The starting design is a 70-residue minibinder that sits with its first and third helices against the protein component of ribonuclease P from an Actinomycetota bacterium.

Target sequence: MDVKILVFKGKQEIKFETLKKSSDFIKLNKEGKFIECGNFKLIILKSNQDIGRLRLGYIISKKIGKAVARNRIKRLIKEVFRNLEKENTVSYDILFIAKKSICNLSYPDLKNQITKSVQPILH

Starting binder sequence: GMSKKEVRKLIEETMKMLEKRLKNKEYYSYDEVLKKLRDEYDIDTSKKNFSPETVAKIIAALAVIYSDAQ

Backbone model:
């Protein structure tokens, strides 16, 4: 008997932390670097904001799980980017786009993948 | 906020820019984009006026829609 896999068309949760204005997202779309990272995507653009600041926005699919699971991923993403911000001297705007497959990663694996993807771009 | 007419113009301009920038092999009509915004992002596209937050969500969602189409 074949096992049917149900693919749910989940709503995407769009949440902004410090990156909020439509003009910021327009500029990101027009000038940002689009980066495919396997379990997530990034859009990164140098900003003329406060020196060394990383302004973060993220889109996380509700398919990842219940609110508790999604909130854990949000906290993890913010912690990783905050640590990268400490080592950074140039300001960037970053949109983080989670894919469903991100739920298959442990915290250490996700942290490592974000760091490896972002650190070569930041200064 | 922005009027429906202003938001449509912004969406269409952003769609054309992203299609060119990302060199997409798949293209969407305006109506298909609206359907995705409603169905995948729970954005009410029938409003006469749109809050700045909703406009920001639309523009961010367009980036996802078009990056997935590469």
């Amino acid at each position: 008997m074949d096992v049917k896999i149900l693919v749910f068309k989940g709503k995407q949760e769009i949440k902004f932390e410090t990156l909020k204005k439509s003009s910021d997202f327009i500029k990101l779309n027009k000038e940002g670097k689009f980066i495919e990272c396997g379990n997530f995507k990034l859009i990164i653009l140098k900003s003329n904001q406060d020196i060394g600041r990383l302004r973060l926005g993220y889109i996380i699919s509700k398919k990842i799980g219940k609110a508790v699971a999604r909130n854990r991923i949000k906290r993890l993403i913010k912690e990783v980017f905050r640590n990268l911000e400490k080592e950074n001297t140039v300001s960037y705007d970053i949109l983080f786009i989670a894919k469903k497959s991100i739920c298959n990663l442990s915290y250490p694996d996700l942290k490592n993948q974000i760091t490896k993807s972002v650190q070569p771009i930041l200064h | 906020g922005m009027s429906k007419k202003e938001v449509r113009k912004l969406i269409e301009e952003t769609m054309k820019m992203l299609e060119k920038r990302l060199k997409n092999k798949e293209y969407y009509s305006y109506d298909e984009v609206l359907k995705k915004l409603r169905d995948e992002y729970d954005i009410d596209t029938s409003k006469k006026n749109f809050s700045p937050e909703t406009v920001a969500k639309i523009i961010a969602a367009l980036a996802v829609i078009y990056s997935d189409a590469q």

The binder's first helix runs along the target's Ile26, Asn29 and Lys30 and reaches Phe34. Its third helix stretches from the target's helical Ser22 and Phe25 to the strand residues Phe34, Lys41 and Ile97. All structures and binding effects described here are computed, not measured. Each variant is made from the working design, the best one so far.

## Asp68 to Thr

Binder Asp68, in the third helix, forms a salt bridge with the target's Lys41. What happens if it becomes a neutral Thr?

The predicted effect is negative, so Asp68 stays. Thr only grazes Lys41, and binder Ser67 loses its hydrogen bond to that lysine. The loss of these polar links probably explains the drop.

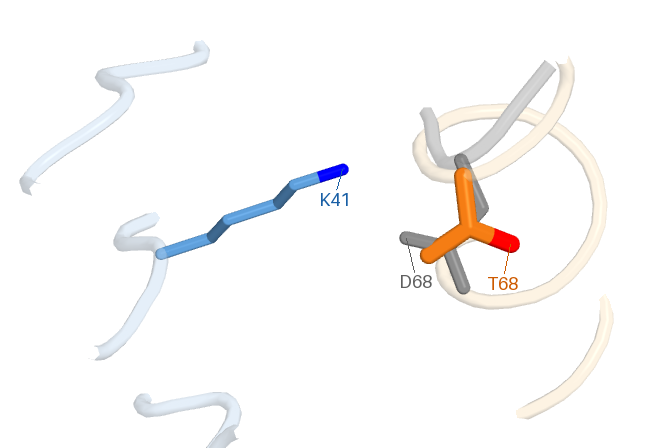
Asp68 to Thr beside target Lys41, with the old side chain gray, the new one orange and the target blue. Dashes in these pictures mark polar contacts in a single prediction; the discussion ignores those that don't recur across predictions.

## Leu18 to Phe

In the first helix, binder Leu18 rests against the target's Asn29. How does an aromatic Phe fare here?

It scores far below the working design and is dropped. The ring touches target Asn29 and Phe34, but binder Ala63 and Ser67 lose Phe34, and Ser67 loses its hydrogen bond to target Lys41. Despite gains elsewhere, the bulkier residue seems to displace the third helix.

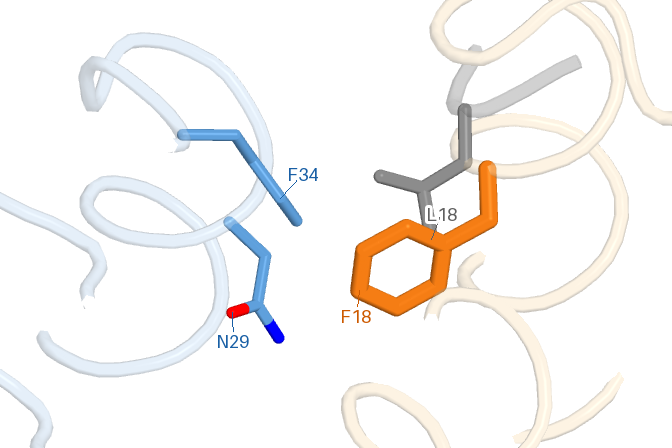
Leu18 to Phe, with target Asn29 and Phe34.

## Ser67 to Val

Binder Ser67 touches the target's Phe34 and hydrogen bonds to its Lys41. What comes of trading it for a nonpolar Val?

This variant scores above the working design and replaces it. Val67 lies against target Phe34, Lys41 and Ile97, a patch that probably suits a hydrophobic side chain. The binder's Asp68 salt bridge disappears, but its second helix joins in: Glu40 makes a backbone hydrogen bond with target Lys62, and Tyr41 meets target Ile59 and Ser61.

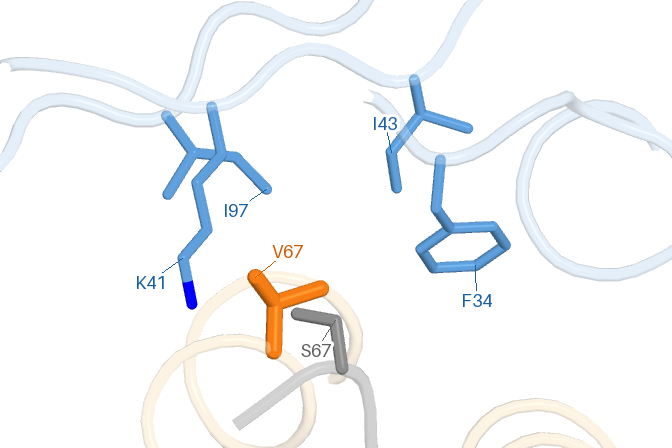
Ser67 to Val, with target Phe34, Lys41, Ile43 and Ile97.

## Ile59 to Thr

The binder's own Ile59 contacts target Phe25 and Ile26, while its backbone hydrogen bonds to target Asn29. What does the smaller, more polar Thr do?

The predicted effect is strongly negative, and Ile stays. Thr keeps Ile26 and the backbone bond but loses Phe25, while binder Lys57 and Ala61 come away from the target's Ile59. Looser packing along the third helix may be the cost in this design.

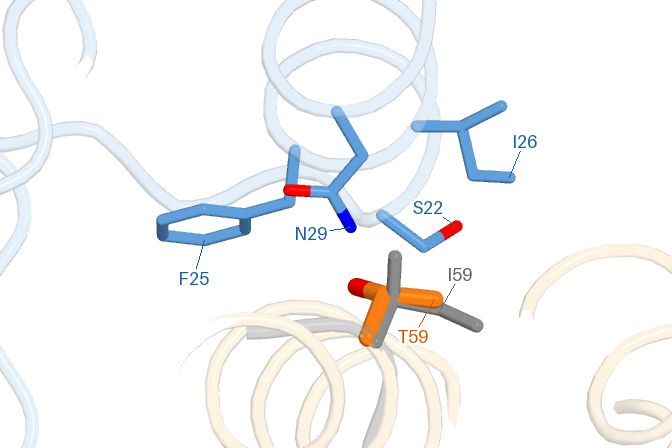
Ile59 to Thr, with target Ser22, Phe25, Ile26 and Asn29.

## Leu22 to Gln

Binder Leu22 leans on the target's Phe34. How does the interface respond to Gln, similar in size but polar?

The variant falls far below the working design and is set aside. Gln22 finds no lasting contact with the target, which suggests that the Phe34 ring needs a hydrophobic partner here.

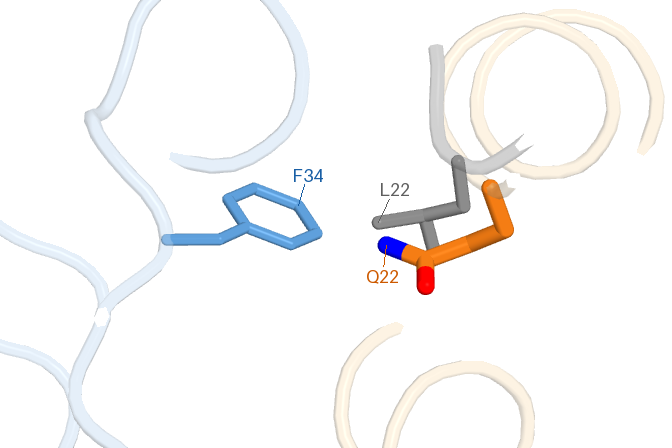
Leu22 to Gln, with target Phe34.

## Val64 to Ala

Binder Val64 touches the target's Ile97. What follows from trimming it to Ala?

The predicted effect is about neutral, and Val64 stays. Ala touches the target's Ile59 instead, so one hydrophobic contact may be making up for another.

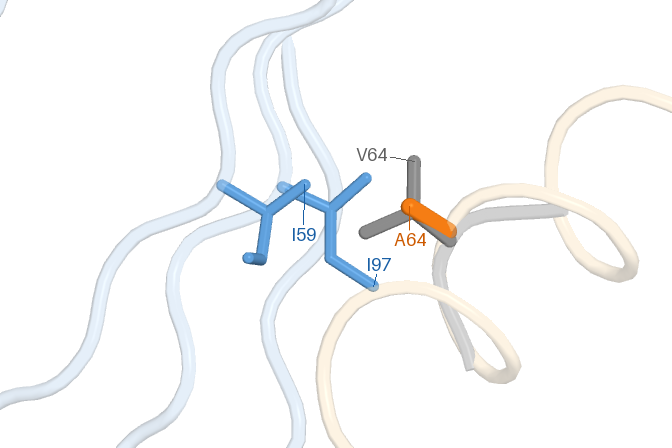
Val64 to Ala, with target Ile59 and Ile97.

## Thr14 to Gln

Binder Thr14, in the first helix, only brushes the target's Asn29. What changes with a longer Gln?

The predicted effect is positive, and Gln14 joins Val67 in the working design. It hydrogen bonds to Asn29 and lies against target Ile26. The extra length probably brings a neutral amide within reach of a polar partner.

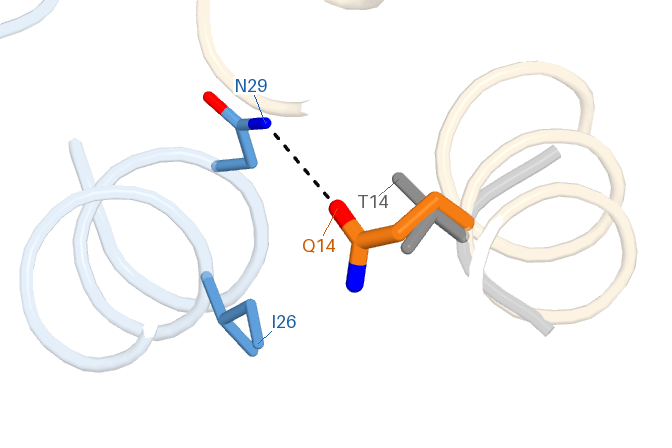
Thr14 to Gln, with target Ile26 and Asn29.

## Ile59 to Thr alongside Gln14

Binder Ile59 still touches target Phe25 and Ile26, with its backbone bonded to Asn29. How does Thr fare now that Gln14 is present?

It scores about level with the working design, which keeps Ile. This time Thr preserves all those contacts. Gln14 may steady the region, so the cost of a mutation appears to depend on its surroundings.

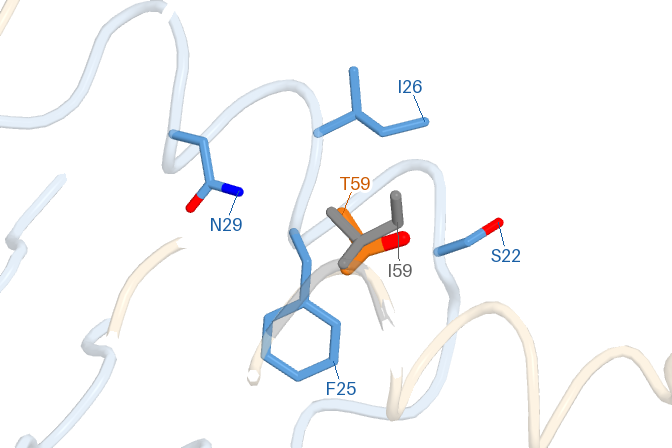
Ile59 to Thr, with target Ser22, Phe25, Ile26 and Asn29.

## Arg21 to Ile

Binder Arg21 hydrogen bonds to the backbone of target Asn29, Lys30 and Gly32, and lies against Lys30, Glu31 and Phe34. What if a hydrophobic Ile takes its place?

The variant scores far below the working design, so Arg21 remains. Ile touches only Lys30. Arginine probably caps the exposed carbonyls at the end of the target's helix, which a hydrocarbon side chain cannot do.

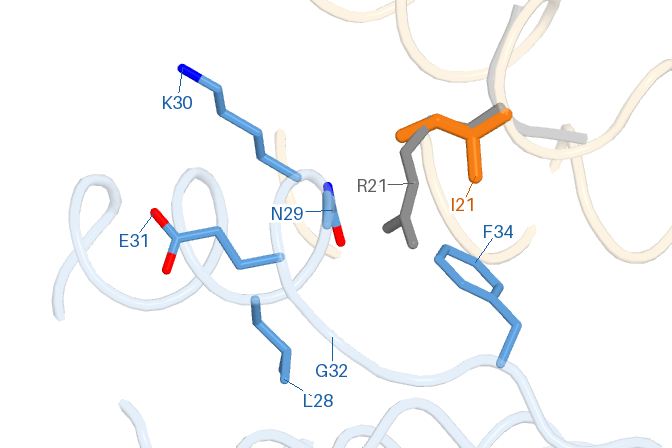
Arg21 to Ile, with target Asn29, Lys30, Glu31, Gly32 and Phe34.

## Gln14 to Arg

Binder Gln14 touches target Ile26 and hydrogen bonds to Asn29. How does Arg, a longer, charged hydrogen bond donor, compare?

The predicted effect is strongly negative, and Gln14 stays. No reliable bound arrangement emerges, so contacts cannot explain the result. Added length or repulsion from the target's nearby Lys30 might contribute.

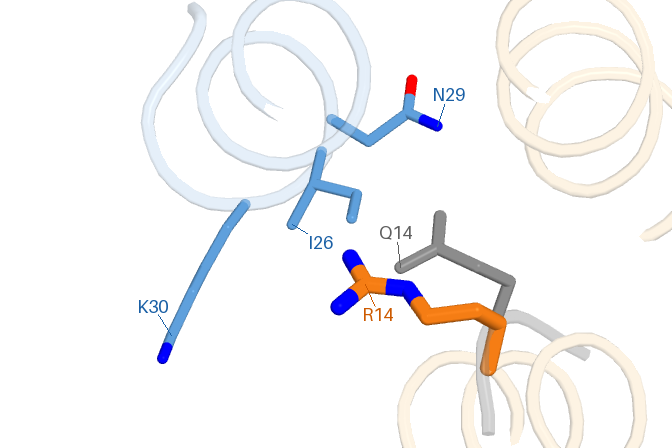
Gln14 to Arg, with target Ile26, Asn29 and Lys30.

## Ala60 to Leu

Binder Ala60 sits against the target's Phe25. What does a larger hydrophobic Leu bring?

It lands far below the working design and is discarded. Leu keeps Phe25 and also reaches target Val3 and Leu95, so the contacts alone do not explain the fall. The space may be too tight for it.

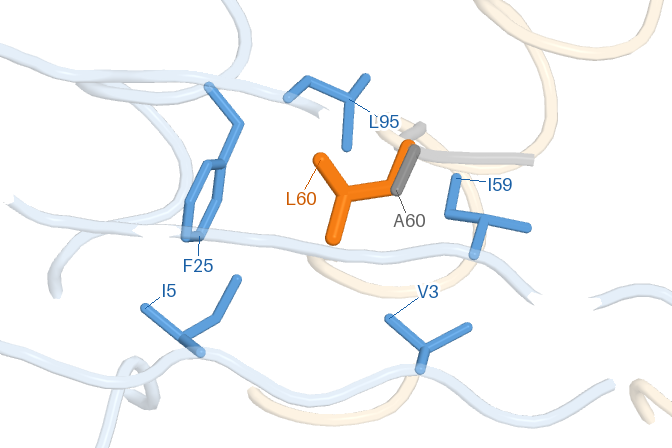
Ala60 to Leu, with target Val3, Phe25 and Leu95.

## Ala63 to Ser

Binder Ala63 makes only glancing contact with target Asn29, Ile43, Leu95 and Ile97. Does the hydroxyl of Ser make a difference?

The prediction is essentially unchanged, and Ala63 is retained. Ser hydrogen bonds to Asn29, but the backbone of binder Ile59 stops doing so, which looks like an even exchange.

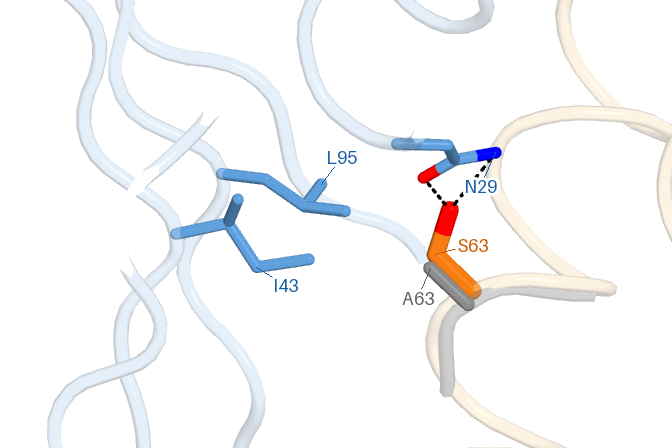
Ala63 to Ser, with target Asn29, Ile43 and Leu95.

## Tyr41 to Leu

In the second helix, binder Tyr41 lies along the target's loop at Ile59, Ile60 and Ser61. What happens with Leu there?

The variant scores below the working design, so Tyr41 stays. Leu makes no persistent target contact, and binder Glu40 loses its backbone bond to target Lys62, which binder Asp42 also stops resting against. The broad ring probably holds this stretch beside the loop.

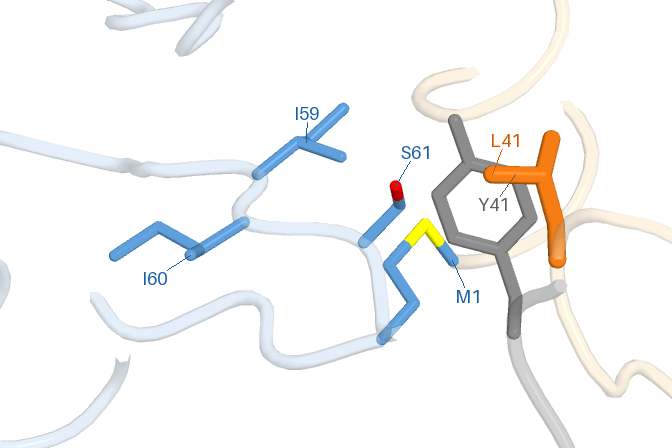
Tyr41 to Leu, with target Ile59, Ile60 and Ser61.

## Ala56 to Lys

Binder Ala56 meets the target's Ser22 and Phe25. What is the effect of a long, positively charged Lys?

The predicted effect is negative by a wide margin, and Ala56 is kept. Lys retains those contacts and extends to target Lys20 and Lys21, while binder Val55 loses Ser22. Charge repulsion and crowding are both plausible causes.

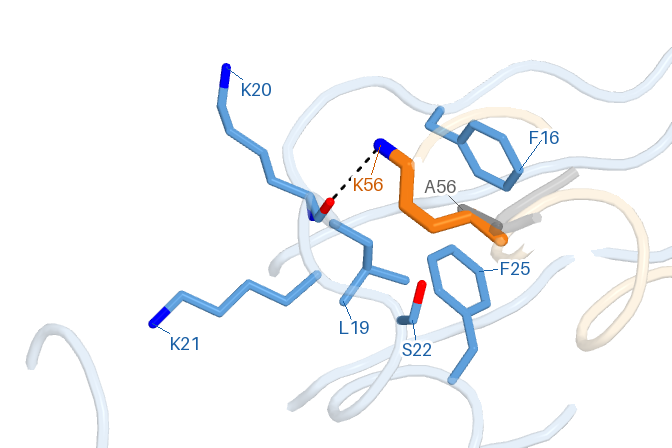
Ala56 to Lys, with target Lys20, Lys21, Ser22 and Phe25.

## Gln14 to Lys

Binder Gln14 still rests on target Ile26 and bonds to Asn29. How does the flexible amine side chain of Lys do in its place?

It scores far below the working design, which keeps Gln. As with Arg, the binder's placement is too uncertain to interpret. Together, these variants suggest that a long, positive side chain is unwelcome here.

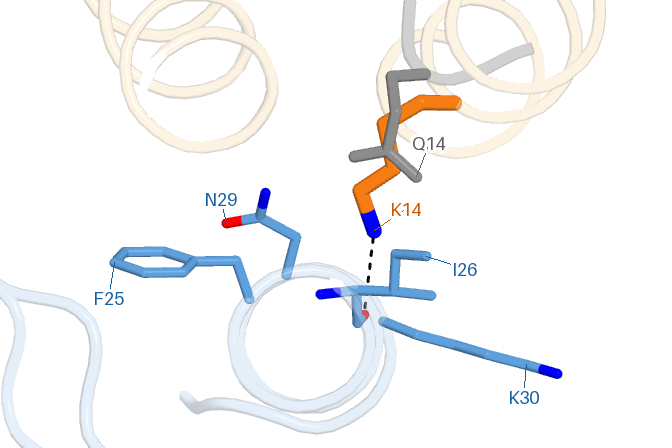
Gln14 to Lys, with target Phe25, Ile26, Asn29 and Lys30.

## Val64 to Ala alongside Gln14

Binder Val64 still contacts the target's Ile97. What does Ala do with Gln14 in place?

The predicted effect is again roughly neutral, and Val64 remains. Ala64 touches target Ile59, and binder Ala60 gains target Ile59 and Leu95. Binder Gln14 and Val55 lose target Ile26 and Ser22 respectively, so gains and losses may cancel.

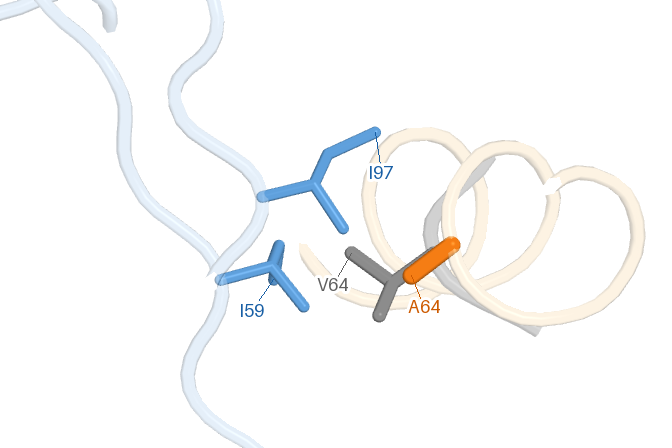
Val64 to Ala, with target Ile59 and Ile97.

## What the target asks of a binder

The best design carries Ser67 to Val and Thr14 to Gln. It scores far above the starting design, and its interface is predicted with confidence.

Final binder sequence: GMSKKEVRKLIEEQMKMLEKRLKNKEYYSYDEVLKKLRDEYDIDTSKKNFSPETVAKIIAALAVIYVDAQ

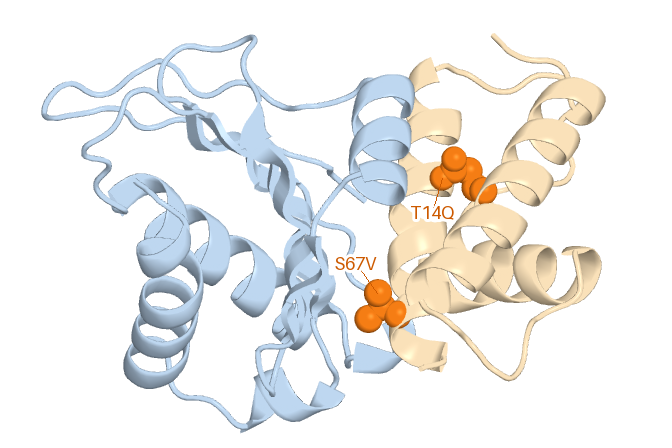
The final complex, with the target pale blue, the binder pale orange and the mutated side chains Gln14 and Val67 as orange spheres.

On the binder's first helix, the predictions favor a neutral Gln14 reaching target Asn29, Arg21 bonding to the target's backbone, and a hydrophobic Leu22 against target Phe34. On the second, they favor an aromatic Tyr41 along the target's loop. On the third, they favor small residues at 56 and 60 facing target Phe25, and a nonpolar Val67 against the strands. Ile is the safer choice at binder position 59, while 63 tolerates Ser and 64 tolerates Ala. Asp68 is preferred to Thr, at least where it pairs with target Lys41.

The predictions argue against long, positive side chains at binder positions 14 and 56, near the target's lysines, and against extra bulk at 18 and 60, even when it adds contacts.